Antibody variants against a phage gp6-like head-tail connector protein

The target, a phage gp6-like head-tail connector protein from Hyphomicrobiales: MTVTLEEDAITLRGVCGVEEVEDLVGYMERRPDLPVDLGAATTIHTALWQALMVFKPVVSGTPASPFAAGQVLPALHSYLDENRGEQT

The starting antibody Fv: VH: QITLKESGPTLVKPTQTLTLTCSFSGFSANDKYVNVGWIRQPPGKALEWLALIFLKRDKPHTTSLKTRLTISKDTSKNQVVLTMTNMDPVDTATYYCARGSLGSSIYRDAFDIWGQGTTVTVSS VL: ELVLTQPPSVSAAPGQKVTISCSGSSSNFEYFEVSWYQQLPGTAPKLLIYDNNKRPSGIPDRFSGSKSGTSATLGITGLQTGDEADYYCGTWDLVNIAYVFGGGTELTVL

Predicted starting complex, target first:
């Protein structure tokens, strides 16, 4: 299992493929209070990144992929910082 | 069936504000995976993406890079609205709205259903 | 910012095969999925290919897609005169948080 709902976080682990999108979205809807932790992920499909932009959870951790860590995650954090107040 | 239709003025003057409405049917405004995008095409030119909004969320999600664009939704009317300020003759184009999706069982990260388009002329 | 480059035009005879390329200006494109759109004269675009190589329902299998590295390709076999159209590649750029279309390719069947 690559996307799991845990007691203190929604956790992405290993290679997170497009097939995990519905589970991720479902967990974020059920537990909007939980952070999404990327620290155990290696690669994350485009659809999962887009789900994070839509639902705007607190995002923690850094995935192992240089592309995800160096390019996409900074773009996501910048986007969330600009749009966080609009969600509330 | 699934449809989208653009409506609004076909002629605007330079500096005026353009407001376009995308009216859709055949899919739910409450679908958490669905988005509506706006794309334009100047005569004889390439497609240019303008903005995108997800329908389920309370606040619009847009990646518009232009300070002239605002995108909003009215889910009770199944409508998405694009507002574009300070129109210029270079903004003359056909404007399309199109449905996109996030989900794994749908044609993801693509615009799978398009409106017929509406042509807007900005006359100097 | 990501730019998708396509040849301005291609042509081939009816019954033949043609390929249309889509090249990304950034190595980031390697990690993005590509879609292809057909625009017949005077009409709205229509989705042909999504997720690099998948066909929506109703698209015949003579249309195919592939992607390798920073290059994607649309293939069309058994060309018909009804295939004369403009063809666009497109992708969601996660780094710039924007959708990007290629410049388009005019296909002539003759």
């Amino acid at each position: 299992m690559t996307v799991t709902l845990e007691e203190d976080a929604i956790t992405l682990r290993g290679v997170c493929g497009v097939e995990e999108v519905e589970d991720l979205v479902g967990y974020m809807e059920r537990r909007p209070d939980l952070p999404v932790d990327l620290g155990a992920a290696t690669t994350i499909h485009t659809a999962l990144w887009q789900a994070l932009m839509v639902f705007k959870p607190v995002v923690s951790g850094t995935p192992a992929s240089p592309f995800a860590a160096g390019q996409v995650l900074p773009a996501l954090h910048s986007y969330l910082d600009e749009n966080r107040g609009e969600q509330t | 069936q699934i449809t989208l239709k653009e409506s609004g003025p076909t002629l605007v003057k330079p500096t005026q504000t353009l407001t376009l409405t995308c009216s859709f049917s055949g899919f739910s405004a409450n679908d958490k995976y669905v988005n509506v995008g706006w794309i334009r095409q100047p005569p004889g030119k390439a497609l240019e993406w303008l903005a995108l909004i997800f329908l389920k969320r309370d606040k619009p999600h847009t990646t518009s890079l232009k300070t002239r664009l605002t995108i909003s939704k009215d889910t009770s009317k199944n409508q998405v609205v694009l507002t574009m300020t300070n129109m210029d003759p270079v903004d003359t184009a056909t404007y399309y709205c199109a449905r996109g999706s996030l989900g794994s069982s749908i044609y993801r990260d693509a615009f799978d259903i398009w409106g017929q388009g509406t042509t807007v002329t900005v006359s100097s | 910012e990501l730019v998708l480059t396509q040849p301005p035009s291609v042509s081939a005879a009816p019954g033949q095969k043609v390929t249309i390329s889509c090249s990304g200006s950034s190595s980031n494109f390697e990690y993005f999925e590509v879609s292809w759109y057909q625009q017949l004269p005077g009409t709205a675009p229509k989705l042909l290919i999504y997720d690099n190589n998948k066909r929506p329902s109703g698209i015949p299998d003579r249309f195919s897609g592939s992607k390798s590295g920073t290059s994607a390709t649309l293939g069309i076999t058994g060309l018909q005169t009804g295939d004369e159209a403009d063809y666009y590649c497109g992708t969601w750029d996660l780094v710039n948080i924007a959708y990007v279309f290629g410049g388009g390719t005019e296909l002539t069947v003759l």

The site is mostly helical. The heavy chain faces target Val18, Glu22, Val25, Glu29 and the surface around Ala51 and Val54. The light chain covers target His45, Thr46 and a hydrophobic patch including Trp49, Phe67 and Val72.

Antibody residues are marked heavy or light, and numbering is sequential along each chain. All structures and binding effects are computed and would need testing at the bench. Each variant is built on and compared with the baseline, the best design so far.

1. Is the variant with heavy Tyr33→Phe and heavy Phe54→Leu predicted to bind less well than the baseline? Result: No, about as well, so the baseline stands. Heavy Phe33 keeps target Val25 but loses Glu22, and heavy Leu54 still meets target Val54. Preserving these hydrophobic contacts may be enough.

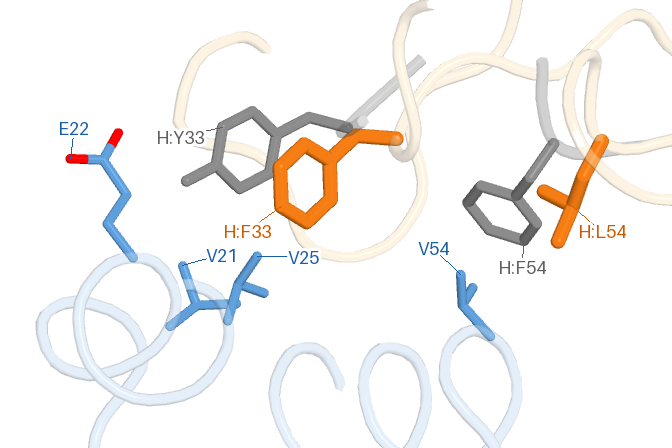
Heavy Tyr33→Phe and Phe54→Leu, with old side chains gray, new ones orange, and target Val21, Glu22, Val25 and Val54 blue. Each close-up shows one of several predicted models, with close polar atoms joined by dashes; the text goes by what most predictions agree on, which may be fewer bonds.

2. Would heavy Tyr33→Phe, heavy Arg57→His and light Val95→Leu be expected to mature affinity? Result: No, predicted affinity stays roughly flat, and none is kept. Heavy Phe33 retains target Glu22 and Val25, while heavy His57 keeps target Phe55 but loses Val54. Light Leu95 trades target Phe67 for Val72, plausibly an even hydrophobic exchange. Heavy Asp109 gains a hydrogen bond to target Gln50.

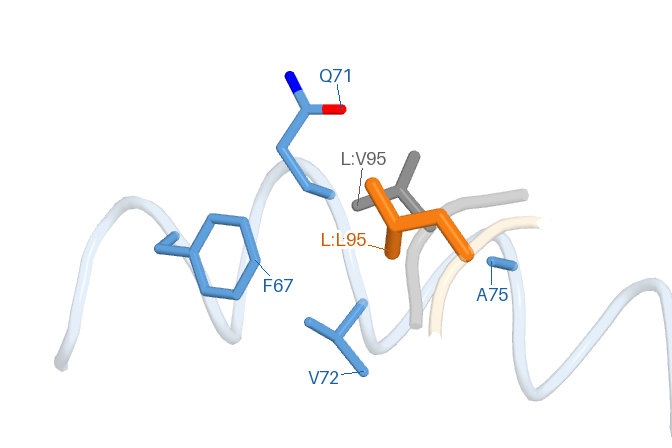
Light Val95→Leu with target Phe67, Gln71, Val72 and Ala75.

3. What is the verdict on heavy Ser105→Asp with light Tyr31→Leu: tighter, looser or the same? Result: Looser, by prediction, and both are dropped. Heavy Ser105 only grazes target Glu22, whereas aspartate puts a negative charge beside that glutamate, probably causing repulsion. Light Leu31 still contacts target Phe67 but offers it no aromatic ring.

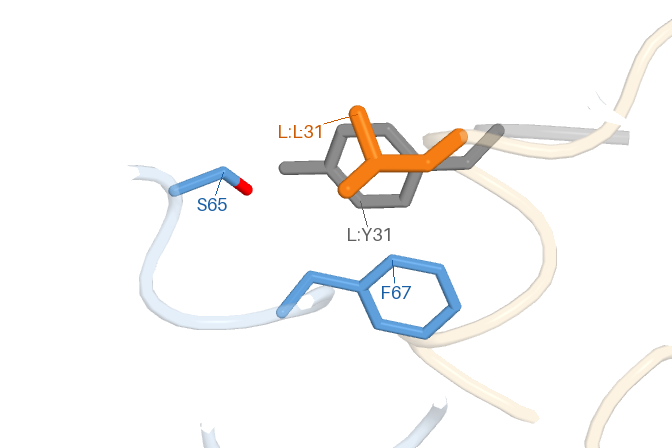
Light Tyr31→Leu with target Ser65 and Phe67.

4. How does heavy Leu102→Ala with light Leu94→Asn compare with the baseline in predicted affinity? Result: It falls far short and is discarded. In the baseline, heavy Leu102 rests on target Gln50 and Ala51, and light Leu94 on target Thr46, Trp49 and Val72. The variant cannot be placed reliably, so its contacts are unknown. Shrinking one leucine and making the other polar probably removes important hydrophobic packing.

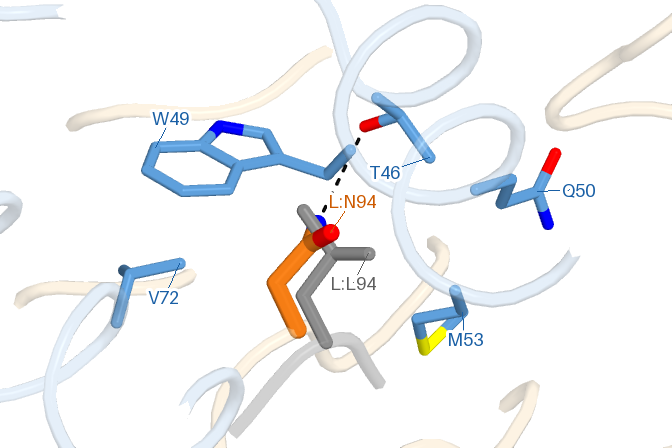
Light Leu94→Asn with target Thr46, Trp49, Gln50, Met53 and Val72.

5. Is heavy Phe54→Met with light Tyr31→Ile expected to bind less well than the baseline? Result: Yes, less well, so neither is kept. Heavy position 54 still touches target Val54, and light position 31 still touches target Phe67. The contacts leave the loss unexplained, although two flat aromatic surfaces are gone.

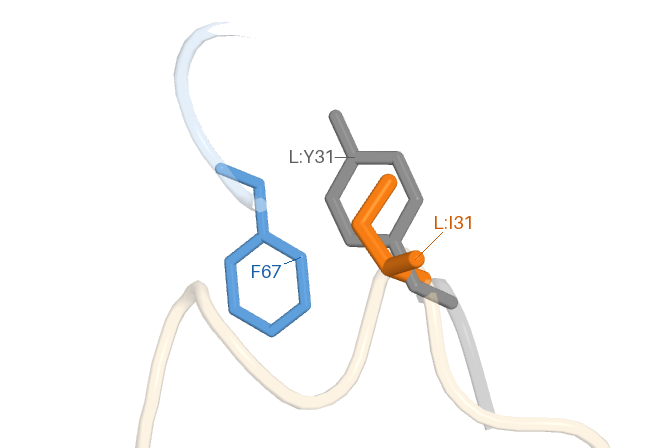
Light Tyr31→Ile with target Phe67.

6. Would heavy Lys59→Arg with heavy Asp109→Ser count as affinity maturation? Result: Yes, predicted affinity rises, and this becomes the baseline. Heavy Lys59 lies against target Glu86 and Gln87, while arginine merely brushes target Glu82. Heavy Ser109 turns a glancing contact with target Gln50 into a hydrogen bond. A small neutral group may suit that spot, but aspartate bonds to the same residue in variant 2 without an overall gain, and neither mutation is tested alone.

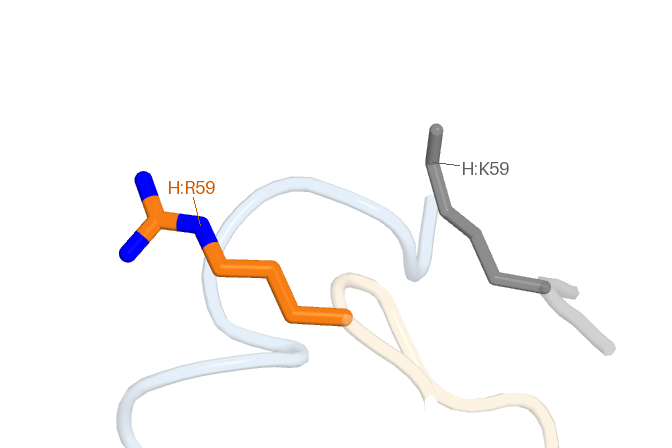
Heavy Lys59→Arg, with the old antibody laid onto the new pose and no target residue near enough to draw.

7. Do light Tyr31→Trp and light Glu33→Leu make modelled binding tighter, looser or the same? Result: Much looser, and the baseline stays. Light Trp31 retains the contact with target Phe67. Light Leu33 still lies against target His45 but cannot make glutamate's hydrogen bond to target Thr46. The antibody shifts, perhaps because that polar link helps position it.

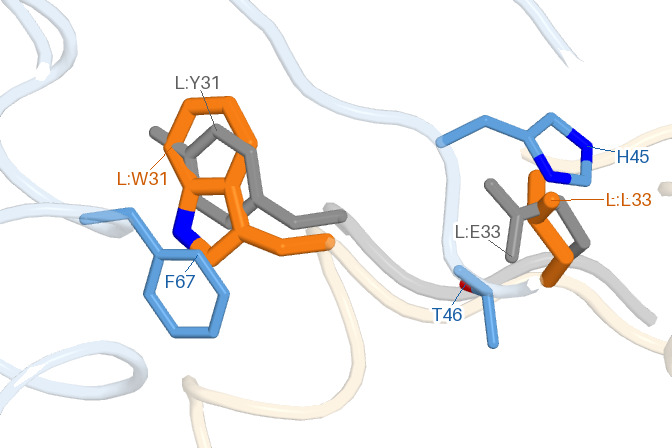
Light Glu33→Leu and Tyr31→Trp with target His45, Thr46 and Phe67.

8. How do heavy Phe54→Ile, heavy Lys56→Leu and light Asp51→Ile fare against the baseline? Result: Predicted affinity falls far short, and all are dropped. Heavy Ile54 keeps target Val54 but loses a backbone hydrogen bond to target Tyr79. Heavy Leu56 exchanges faint contacts for packing on target Phe55. Light Ile51 gives up the hydrogen bond to target His45, the pose moves, and light Glu33 loses its bond to target Thr46. Added hydrophobicity seems a poor substitute for these bonds.

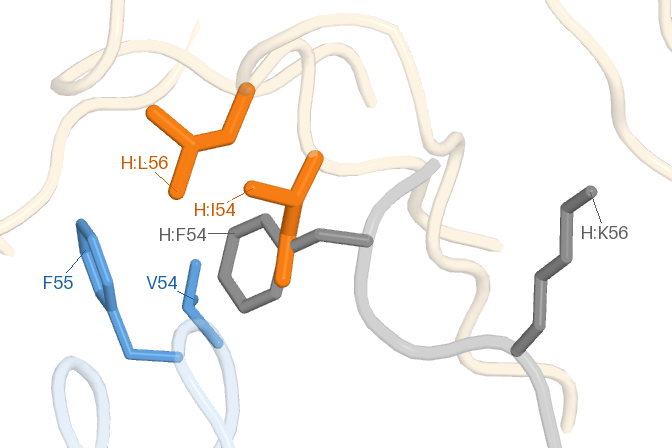
Heavy Lys56→Leu and Phe54→Ile with target Val54 and Phe55, the old antibody laid onto the new pose.

9. Is heavy Arg108→Asn with light Glu33→Asp predicted to bind less well than the baseline? Result: Yes, less well, and it is set aside. Heavy Asn108 keeps target Val18 and adds Ala47. Light Asp33 hydrogen-bonds to target His45 instead of Thr46. Aspartate preserves the charge but is shorter, so reach may matter here.

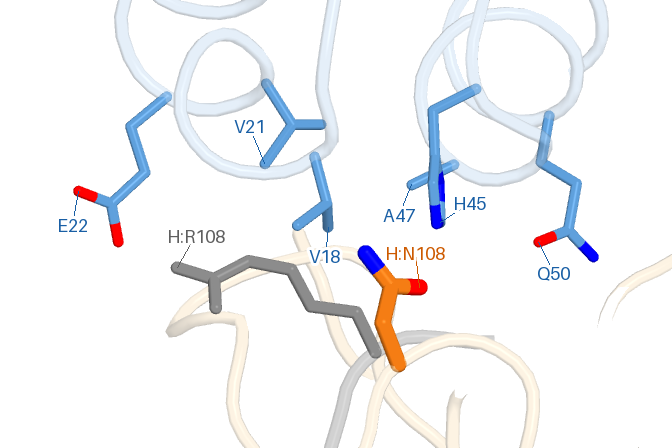
Heavy Arg108→Asn with target residues including Val18, Glu22 and Ala47.

10. Would heavy Phe54→Tyr, heavy Gly103→Ala and light Tyr31→Leu mature affinity? Result: No, they erode predicted affinity severely and are not kept. Heavy Tyr54 retains target Val54 without the backbone bond to target Tyr79. Heavy Ala103 skims target Glu22 as well as Val21, and light Leu31 stays on target Phe67. The antibody shifts and light Asp51 loses its bond to target His45, suggesting a disturbed overall fit.

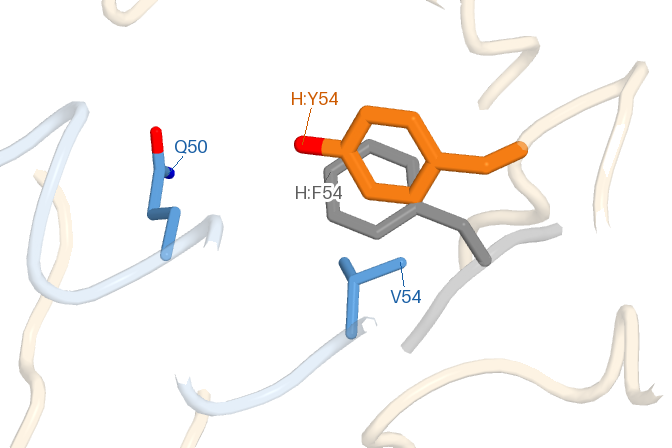
Heavy Phe54→Tyr with target Gln50 and Val54, the old antibody laid onto the new pose.

11. What is the prediction for heavy Tyr33→Leu with heavy Ser105→Thr: tighter, looser or the same? Result: Looser, so the baseline holds. Heavy Leu33 touches target Glu22 in addition to Val25, heavy Thr105 loses serine's faint contact with target Glu22, and the pose changes. Since phenylalanine appears tolerated at heavy position 33, the ring may matter, though threonine could also be responsible.

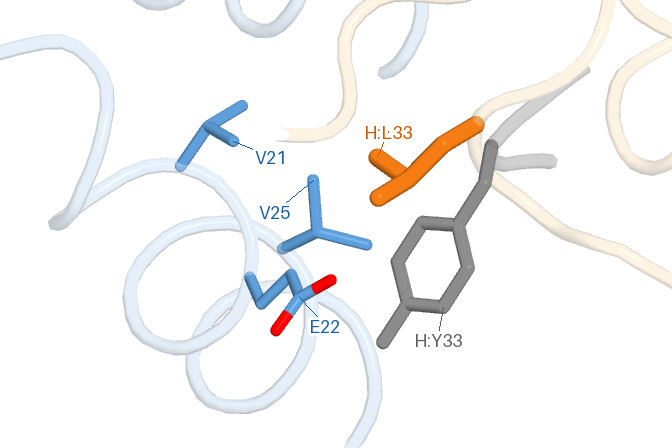
Heavy Tyr33→Leu with target Val21, Glu22 and Val25.

12. How does the variant with heavy Arg57→Gly, heavy Leu102→Phe and light Asn28→Trp compare in predicted affinity? Result: It outperforms the baseline and replaces it. Where heavy Leu102 packs only against target Gln50, phenylalanine also reaches target Val21, Ala47, Ala51 and Val54. Light Trp28 keeps target Phe67 and adds Gln71. Heavy Gly57 gives up a salt bridge to target Glu82 and just grazes Val54. The larger rings plausibly cover more hydrophobic surface, though the gain belongs to the three mutations together.

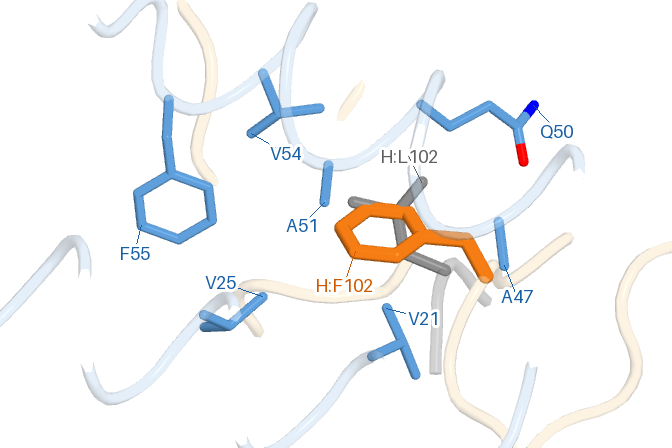
Heavy Leu102→Phe with target residues including Val21, Ala47, Gln50, Ala51 and Val54.

13. Is the variant with heavy Lys32→Tyr, light Glu33→Ser and light Leu94→Ile expected to bind less well than the baseline? Result: Yes, less well, and it is dropped. Heavy Tyr32 replaces a salt bridge to target Glu29 with a hydrogen bond. Light Ser33 bonds to target His45 instead of Thr46. Light Ile94 adds target Met53 and Phe67 to leucine's contacts, but this apparently cannot offset the polar losses.

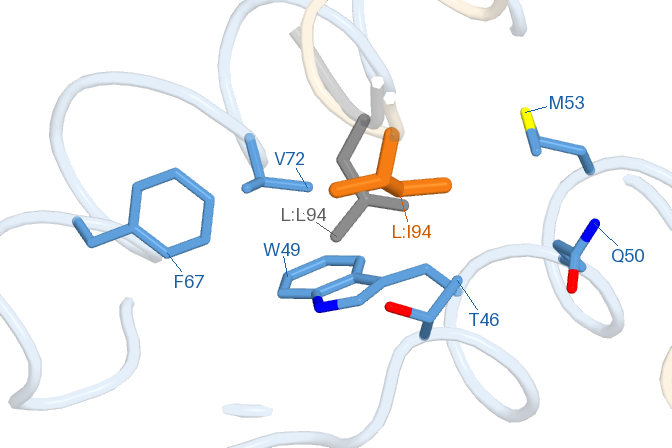
Light Leu94→Ile with target residues including Thr46, Trp49, Met53, Phe67 and Val72.

14. Would heavy Asp58→Tyr with heavy Phe102→Asn be affinity-maturing? Result: No, computed affinity drops sharply, and neither is kept. Heavy Tyr58 trades a salt bridge with target Lys56 for packing on target Met53, Val54 and Tyr79. Heavy Asn102 makes no lasting contact, and the antibody shifts. A small polar group probably cannot fill the largely hydrophobic space that phenylalanine occupies.

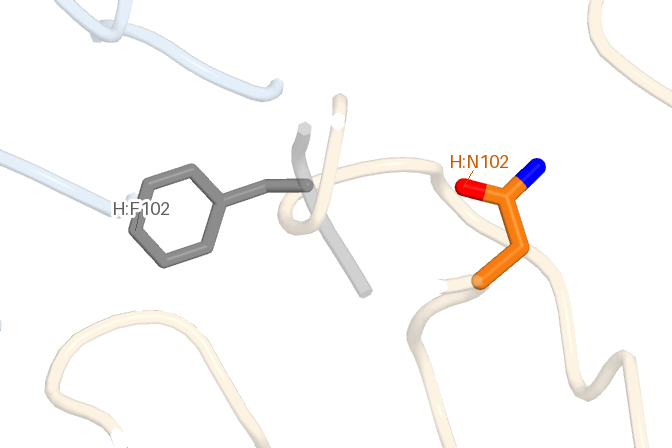
Heavy Phe102→Asn, with the old antibody laid onto the new pose and no target residue near enough to draw.

15. Do heavy Arg59→Lys and heavy Pro60→Ile make modelled binding tighter, looser or the same? Result: Tighter, and both are kept. The restored heavy Lys59 loses arginine's faint contacts with target Tyr79 and Asn83. Heavy Ile60 brushes target Tyr79, whereas proline has no stable contact, and heavy Asp58 gains a hydrogen bond to that tyrosine. The benefit may be indirect, with proline's removal letting the loop settle differently.

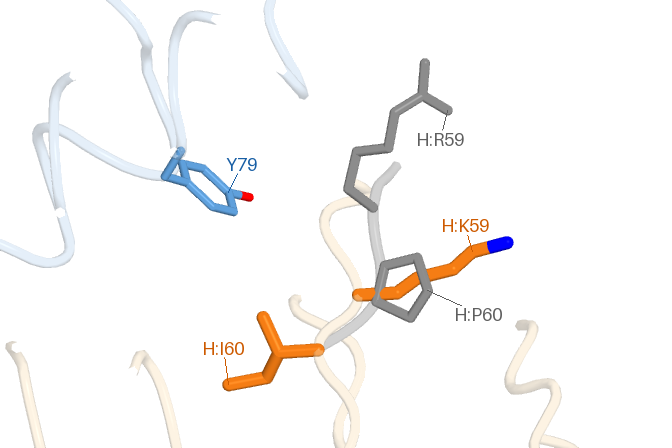
Heavy Arg59→Lys and Pro60→Ile with target Tyr79, the old antibody laid onto the new pose.

Variant 15 is the best overall and is predicted to bind far better than the start. It carries heavy Arg57→Gly, Pro60→Ile, Leu102→Phe and Asp109→Ser, plus light Asn28→Trp.

Its sequence: VH: QITLKESGPTLVKPTQTLTLTCSFSGFSANDKYVNVGWIRQPPGKALEWLALIFLKGDKIHTTSLKTRLTISKDTSKNQVVLTMTNMDPVDTATYYCARGSFGSSIYRSAFDIWGQGTTVTVSS VL: ELVLTQPPSVSAAPGQKVTISCSGSSSWFEYFEVSWYQQLPGTAPKLLIYDNNKRPSGIPDRFSGSKSGTSATLGITGLQTGDEADYYCGTWDLVNIAYVFGGGTELTVL

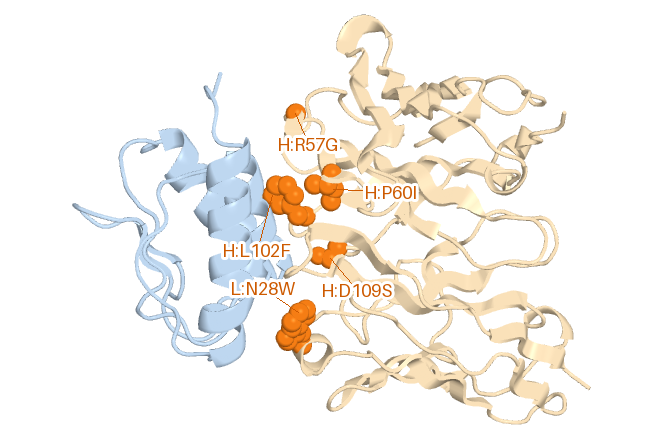
The final complex, with the target pale blue, the antibody pale orange and side chains that differ from the start as orange spheres.

What does this target want from a binder? Because every variant combines mutations, preferences at single positions are inferences. The predictions favor a large hydrophobic residue at heavy position 102, with phenylalanine spanning target Val21, Ala47, Gln50, Ala51 and Val54. They also favor light Leu94 against target Trp49 and Val72, light Trp28 and Tyr31 around target Phe67, and a ring at heavy position 33 over target Val25.

Around this packing, they favor polar partners of suitable reach and charge: light Glu33 for target Thr46, light Asp51 for target His45, heavy Lys32 for target Glu29, and heavy Asp58 for target Lys56 and Tyr79. They disfavor small or polar residues at heavy position 102, an acid beside target Glu22, and giving up hydrogen bonds or salt bridges for extra hydrophobic contact.